# Nanobody designs against a cobalamin biosynthesis protein

The target is a cobalamin biosynthesis protein from Actinoplanes sp. TFC3.

Target sequence: MSFYLGIGARSGVLITELEQAVAALELTEVAGVGTLDRRGFLMEAFAAGRGGPLLLFSQAELAQVRTPGVVLRTGAPSVAEASALLAAGPGARLVVPKRPFARVTVAVAERSL

Starting nanobody, numbered sequentially along the chain: QVQLQESGGGLVQAGGSLRLSCAASGNTGRIEKMGWYRQAPGKERELVASITSGGSTTYADSVKGRFTISRDNAKNTVYLQMNSLKPEDTAVYYCAALVRITDYGGYNGSPRIYYWGQGTQVTVSS

All structures and binding outcomes here are predicted by computation, and none is measured.

## 1. p.Arg112Met

The p.Arg112Met change seems to hurt predicted binding. In the starting design, CDR3 residue Arg112 forms a salt bridge with target Asp37 and a backbone hydrogen bond with target Leu56. The mutant has no reliable pose. Methionine is long but uncharged, so losing the salt bridge is the likely cost.

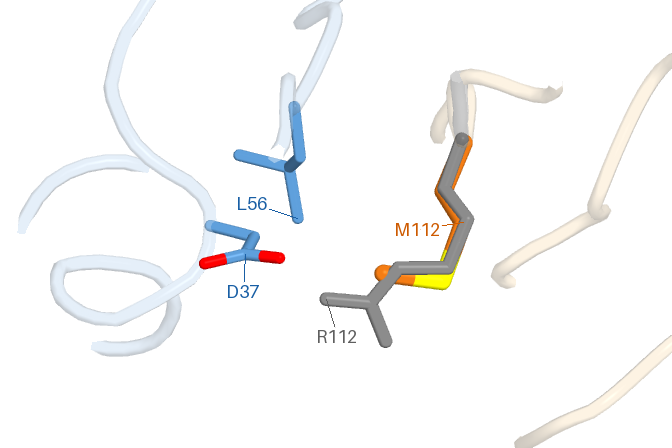
Close-up of p.Arg112Met, with the old side chain in gray, the new one in orange and target Asp37 and Leu56 in blue. Only one of the repeated predictions is pictured each time, with dashes for its possible hydrogen bonds; only those that persist from model to model count as bonds in the text.

## 2. p.Pro111Tyr/p.Arg112Phe

Following p.Pro111Tyr/p.Arg112Phe, the complex shows greatly impaired predicted binding, and its geometry is uncertain. Binder Pro111 normally rests on target Phe57, where tyrosine adds bulk, and Phe112 cannot pair with target Asp37. Either mutation could be responsible.

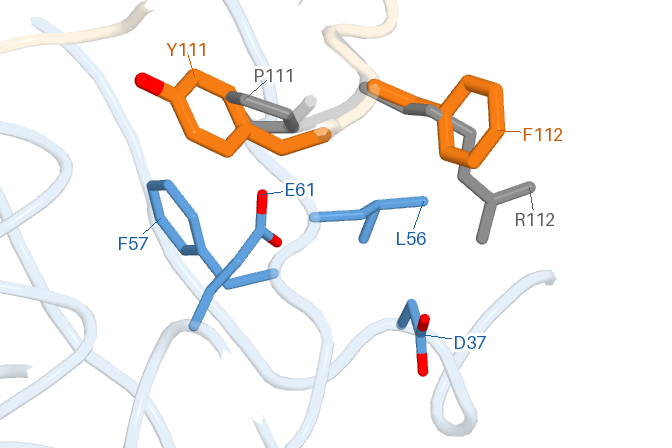
Close-up of p.Pro111Tyr/p.Arg112Phe with target Asp37, Leu56, Phe57 and Glu61.

## 3. p.Tyr107Arg/p.Ile113Glu

Honestly, the p.Tyr107Arg/p.Ile113Glu mutant looks like a step backward in the prediction. In CDR3, Tyr107 lies against target Phe57, Glu61, Gln64 and Leu86, and Ile113 against target Leu55. Both mutations put charge where a ring or hydrocarbon chain packs, which may explain why no convincing pose emerges.

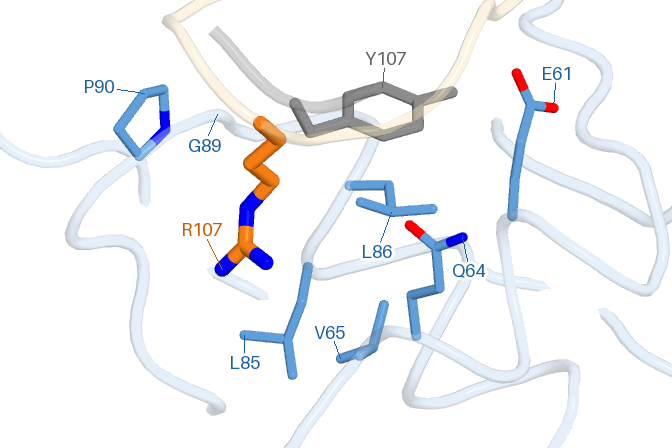
Close-up of p.Tyr107Arg with target Glu61, Gln64, Leu86 and nearby residues.

## 4. p.Gly105Arg/p.Tyr114Trp

For the p.Gly105Arg/p.Tyr114Trp variant, predicted affinity rises sharply, and it becomes the working design. Binder Gly105 only grazes target Pro90, whereas Arg105 hydrogen-bonds to target Tyr4 and the Ala87 backbone. It also packs against target Gly89 and Arg111, despite the latter's like charge.

Binder Trp114 keeps the tyrosine's contacts: a hydrogen bond to target Glu44, packing on Glu44, Leu54 and Leu56, and backbone pairing with Leu54. Binder Tyr107 loses touch with target Gln64. The new arginine contacts suggest a reason for the gain, but the larger ring may contribute too.

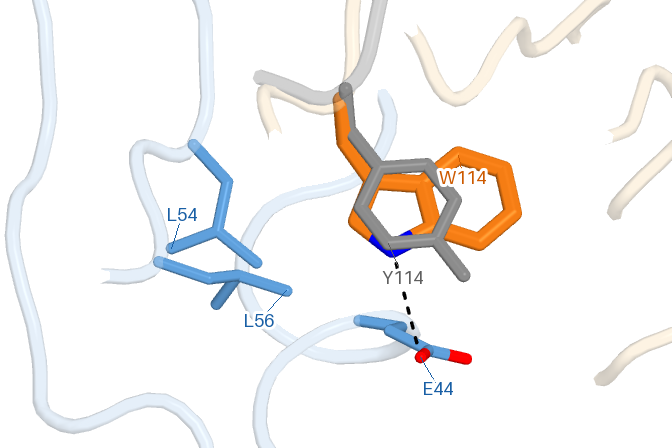
Close-up of p.Tyr114Trp with target Glu44, Leu54 and Leu56.

## 5. p.Tyr107Arg/p.Pro111Ile

Carrying p.Tyr107Arg/p.Pro111Ile, the modelled complex appears far less stable than the working design and has no dependable pose. Binder Tyr107 now covers target Leu86, Gly89 and Pro90, a nonpolar patch that probably suits a ring better than a charge. Replacing Pro111, which sits on target Phe57, could also matter.

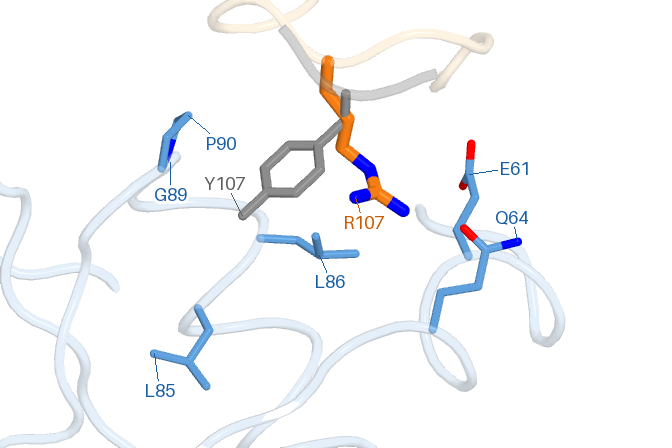
Close-up of p.Tyr107Arg with target Leu86, Gly89, Pro90 and nearby residues.

## 6. p.Asn108Ser/p.Pro111Ile

The p.Asn108Ser/p.Pro111Ile change seems to do little to predicted binding and is not kept. Binder Ile111 retains target Phe57 and also reaches Leu55. However, the CDR3 backbone loses its hydrogen bonds from position 108 to target Gln64 and from Ser110 to target Glu61. Gains and losses may cancel. Since Ile111 is tolerated here, suspicion for mutant 5 falls on Arg107.

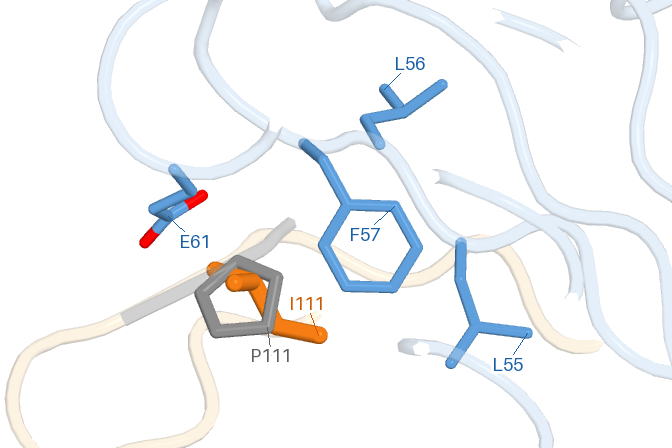
Close-up of p.Pro111Ile with target Leu55, Leu56, Phe57 and Glu61.

## 7. p.Gly109Tyr/p.Tyr115Met

Following p.Gly109Tyr/p.Tyr115Met, the complex shows severely impaired predicted binding, with no trustworthy pose. Binder Gly109 just brushes target Glu61, and Tyr115 packs against target Pro53. Tyrosine may distort the loop at 109, while methionine removes a ring of the kind that stacks well on proline. Their effects cannot be separated.

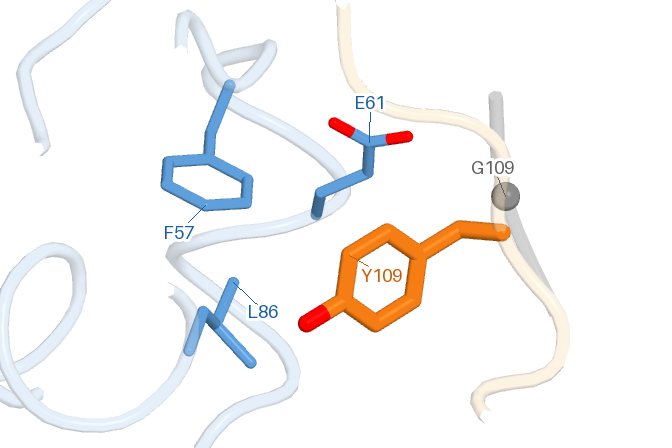
Close-up of p.Gly109Tyr with target Phe57, Glu61 and Leu86.

## 8. p.Thr58Asn/p.Tyr107Arg

Honestly, the p.Thr58Asn/p.Tyr107Arg mutant looks like a long step backward in the model, which cannot place it with confidence. Thr58, in CDR2, has no lasting target contact to lose. The likelier cause is removing the Tyr107 ring from target Leu86, Gly89 and Pro90.

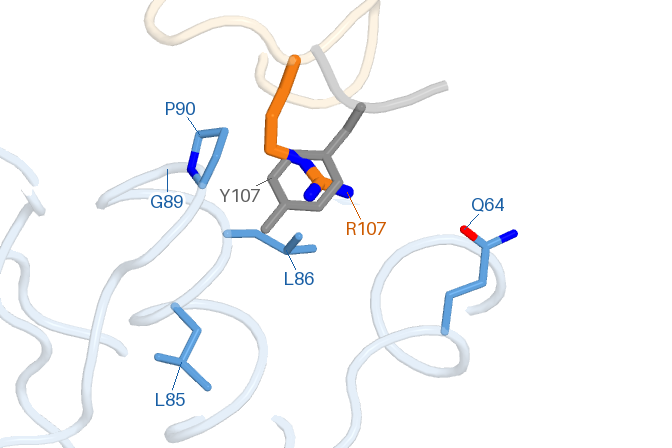
Close-up of p.Tyr107Arg with target Gln64, Leu86, Gly89, Pro90 and Leu85.

## 9. p.Ile101Val

For the p.Ile101Val variant, predicted affinity rises, making it the new working design. Neither side chain at this CDR3 position touches the target consistently. Elsewhere, binder Tyr37 gains packing on target Ala45 and binder Arg112 on target Leu56, while Tyr37 and Trp114 lose their hydrogen bonds to target Glu44. These shifts do not clearly explain the gain.

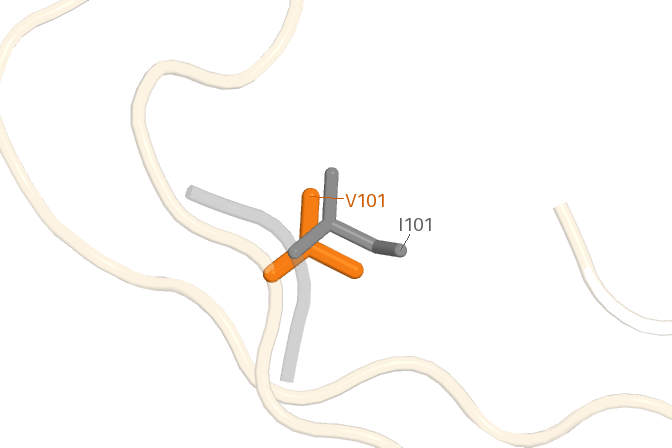
Close-up of p.Ile101Val, with no target residue near enough to draw.

## 10. p.Tyr107Arg/p.Pro111Ile

Carrying p.Tyr107Arg/p.Pro111Ile on top of Val101, the predicted complex appears much less stable than the working design. As in mutant 5, the pose is unresolved. Val101 does not appear to make up for disturbing the packing of binder Tyr107 around target Leu86 and of Pro111 on target Phe57.

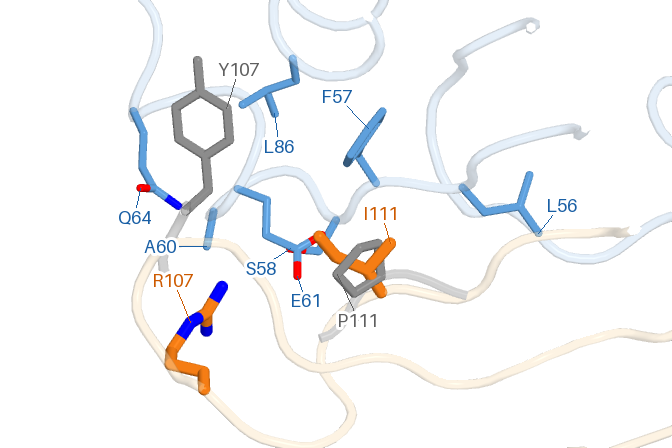
Close-up of p.Tyr107Arg/p.Pro111Ile laid onto the earlier design's pose, with target residues including Phe57, Glu61 and Leu86.

## 11. p.Asp103Gly/p.Pro111Ile

The p.Asp103Gly/p.Pro111Ile change seems to leave predicted binding about level, so the working design stands. CDR3 position 103 has no persistent target contact either way. Ile111 again adds target Leu55 to Phe57, and binder Ser110 again loses its backbone bond to target Glu61, suggesting that proline helps position its neighbour. Binder Tyr37 and Trp114 regain their bonds to target Glu44, without net benefit.

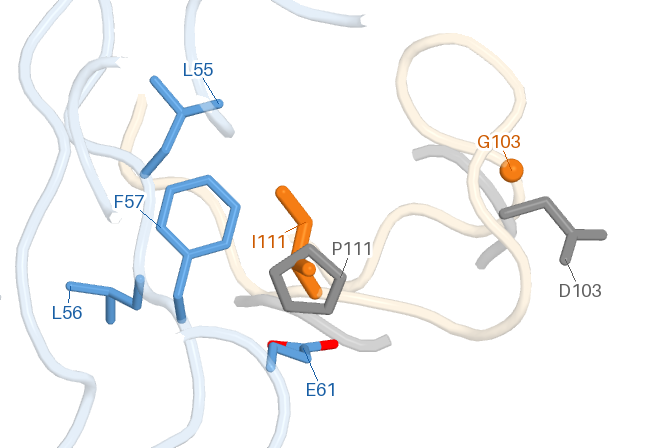
Close-up of p.Asp103Gly/p.Pro111Ile with target Leu55, Leu56, Phe57 and Glu61.

## 12. p.Asp103Gly/p.Tyr107Arg

Following p.Asp103Gly/p.Tyr107Arg, the complex shows heavily impaired predicted binding and no credible pose. Gly103 is tolerated in mutant 11, so the evidence again points to losing the tyrosine over target Leu86, Gly89 and Pro90.

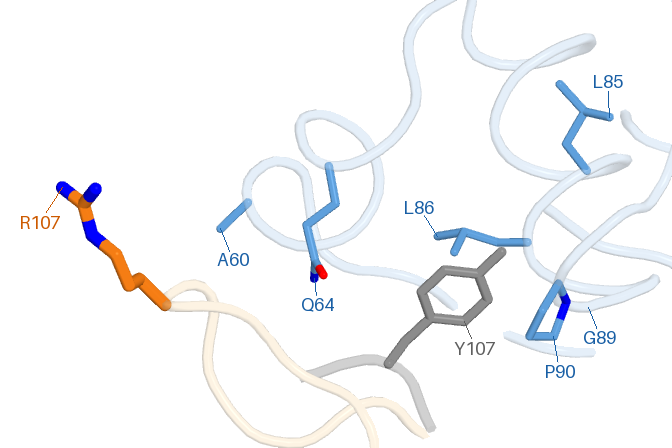
Close-up of p.Tyr107Arg laid onto the earlier design's pose, with target residues including Leu86, Gly89 and Pro90.

## 13. p.Ile113Asp/p.Tyr115Ile

Honestly, the p.Ile113Asp/p.Tyr115Ile mutant looks like a major setback in the prediction, with its pose left in doubt. Aspartate brings a charge to where binder Ile113 meets target Leu55, and Ile115 offers target Pro53 no aromatic face. Both plausibly disrupt packing along this nonpolar stretch.

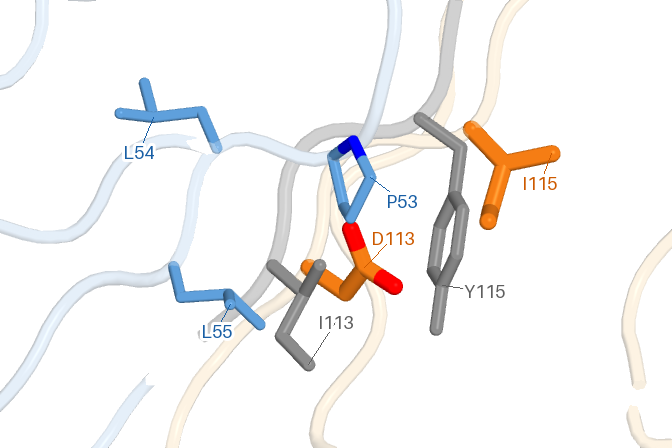
Close-up of p.Ile113Asp/p.Tyr115Ile with target Pro53, Leu54 and Leu55.

## 14. p.Asp103Gly/p.Tyr115Trp

For the p.Asp103Gly/p.Tyr115Trp variant, expected affinity rises, and both mutations join the working design. Binder Trp115 packs on target Pro53 as the tyrosine does, Gly103 still makes no stable contact, and binder Tyr107 regains target Gln64. A broader ring over the proline is an appealing explanation, although Trp115 is not tested alone.

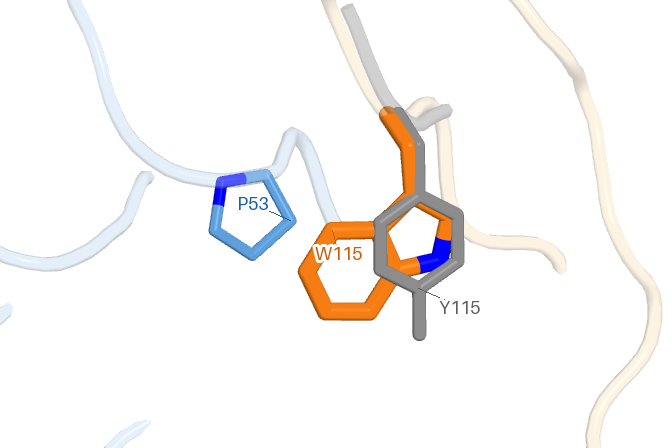
Close-up of p.Tyr115Trp with target Pro53.

## 15. p.Ser110Trp/p.Ile113Tyr

Carrying p.Ser110Trp/p.Ile113Tyr, the computed complex appears far less stable than the working design and lacks a well-defined pose. Binder Ser110 bonds to target Glu61 through its backbone, and Ile113 fits against target Pro53 and Leu55. A large ring may crowd either site.

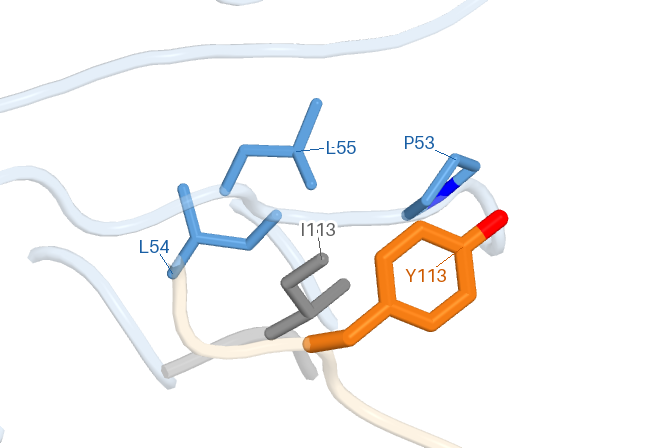
Close-up of p.Ile113Tyr with target Pro53, Leu54 and Leu55.

## 16. p.Tyr107Asn/p.Ser110Asp

The p.Tyr107Asn/p.Ser110Asp change seems to weaken predicted binding. Binder Asn107 holds none of the tyrosine's contacts with target Gln64, Leu86, Gly89 and Pro90. Asp110 keeps the backbone bond to target Glu61 but brings a like charge near it. Binder Arg105, Asn108 and Pro111 also lose contact with target Ala88, Gln64 and Glu61, respectively, suggesting that the loop loosens.

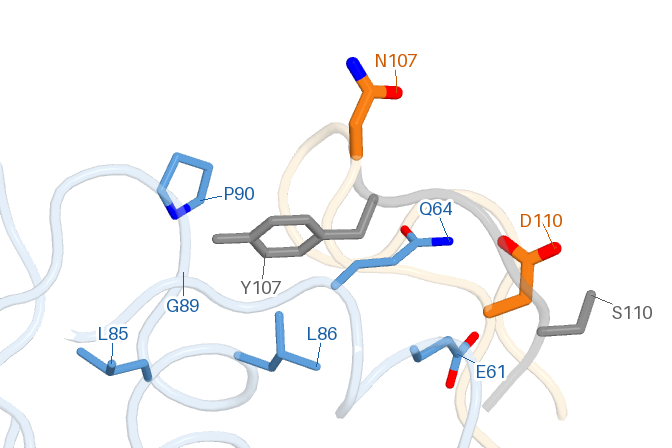
Close-up of p.Tyr107Asn/p.Ser110Asp with target Glu61, Gln64, Leu86 and nearby residues.

## 17. p.Ile113Val/p.Trp115Phe

Following p.Ile113Val/p.Trp115Phe, the complex shows markedly impaired predicted binding. Binder Val113 still touches target Pro53 and Leu55, and Phe115 still touches Pro53. Binder Tyr104 loses target Phe57, Arg105 loses target Ala88, and Tyr107 trades target Gln64 for Glu61. The smaller side chains may bury less surface, but the contacts only partly explain so large a drop.

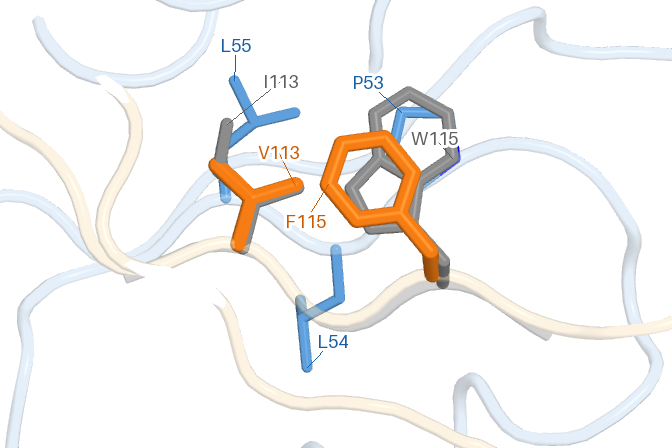
Close-up of p.Ile113Val/p.Trp115Phe with target Pro53, Leu54 and Leu55.

## 18. p.Gly109Gln

Honestly, the p.Gly109Gln mutant looks like a step backward in the model. Binder Gln109 packs on target Glu61 and Leu86, and Tyr107 gains a hydrogen bond to the target Gly89 backbone. In exchange, binder Tyr107 and Asn108 lose target Gln64, and Arg105 loses target Ala88. Together with mutant 7, this suggests that a sizeable side chain here unsettles the loop.

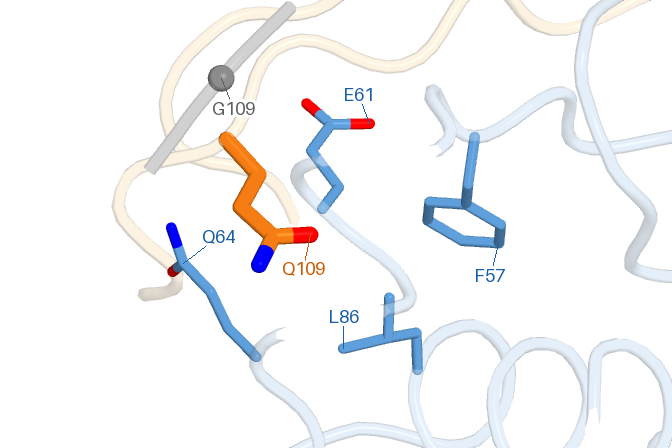
Close-up of p.Gly109Gln with target Phe57, Glu61, Gln64 and Leu86.

## What the predictions favor

The best design carries p.Ile101Val/p.Asp103Gly/p.Gly105Arg/p.Tyr114Trp/p.Tyr115Trp. It has a confidently modelled interface and is predicted to bind far better than the start.

Final sequence: QVQLQESGGGLVQAGGSLRLSCAASGNTGRIEKMGWYRQAPGKERELVASITSGGSTTYADSVKGRFTISRDNAKNTVYLQMNSLKPEDTAVYYCAALVRVTGYRGYNGSPRIWWWGQGTQVTVSS

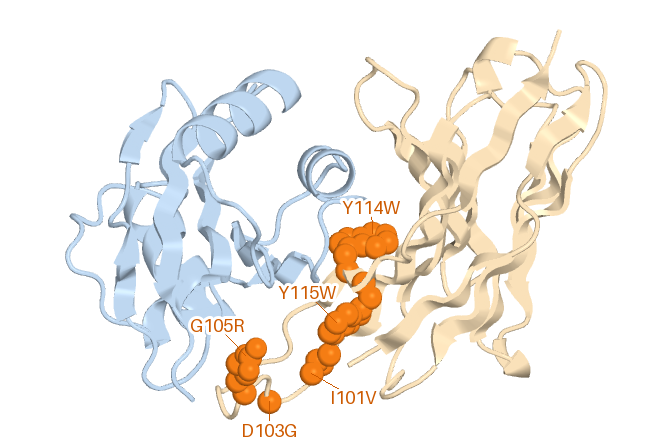
The whole final complex, with the target in pale blue, the binder in pale orange and the changed side chains as orange spheres.

The predictions favor a CDR3 that pairs its backbone with the target strand at Leu54 and Leu56 and covers the nonpolar surface around it. That means isoleucine at binder position 113, tryptophans at 114 and 115, proline or isoleucine at 111, and tyrosine at 107 over target Leu86, Gly89 and Pro90. Arginine suits position 112, opposite target Asp37, and 105, near target Tyr4 and Ala87. Val101 helps for unclear reasons.

Binder Tyr104 packs on target Leu55 and Phe57, while framework Tyr37, Arg45 and Trp116 hold the target from Glu44 to Ala48. These positions remain untested.

The predictions argue against losing the charge at binder position 112, placing arginine or asparagine at 107, or adding bulk at 109. Acidic, larger and smaller replacements at 113, and non-aromatic ones at 115, also fare poorly, though always alongside another mutation.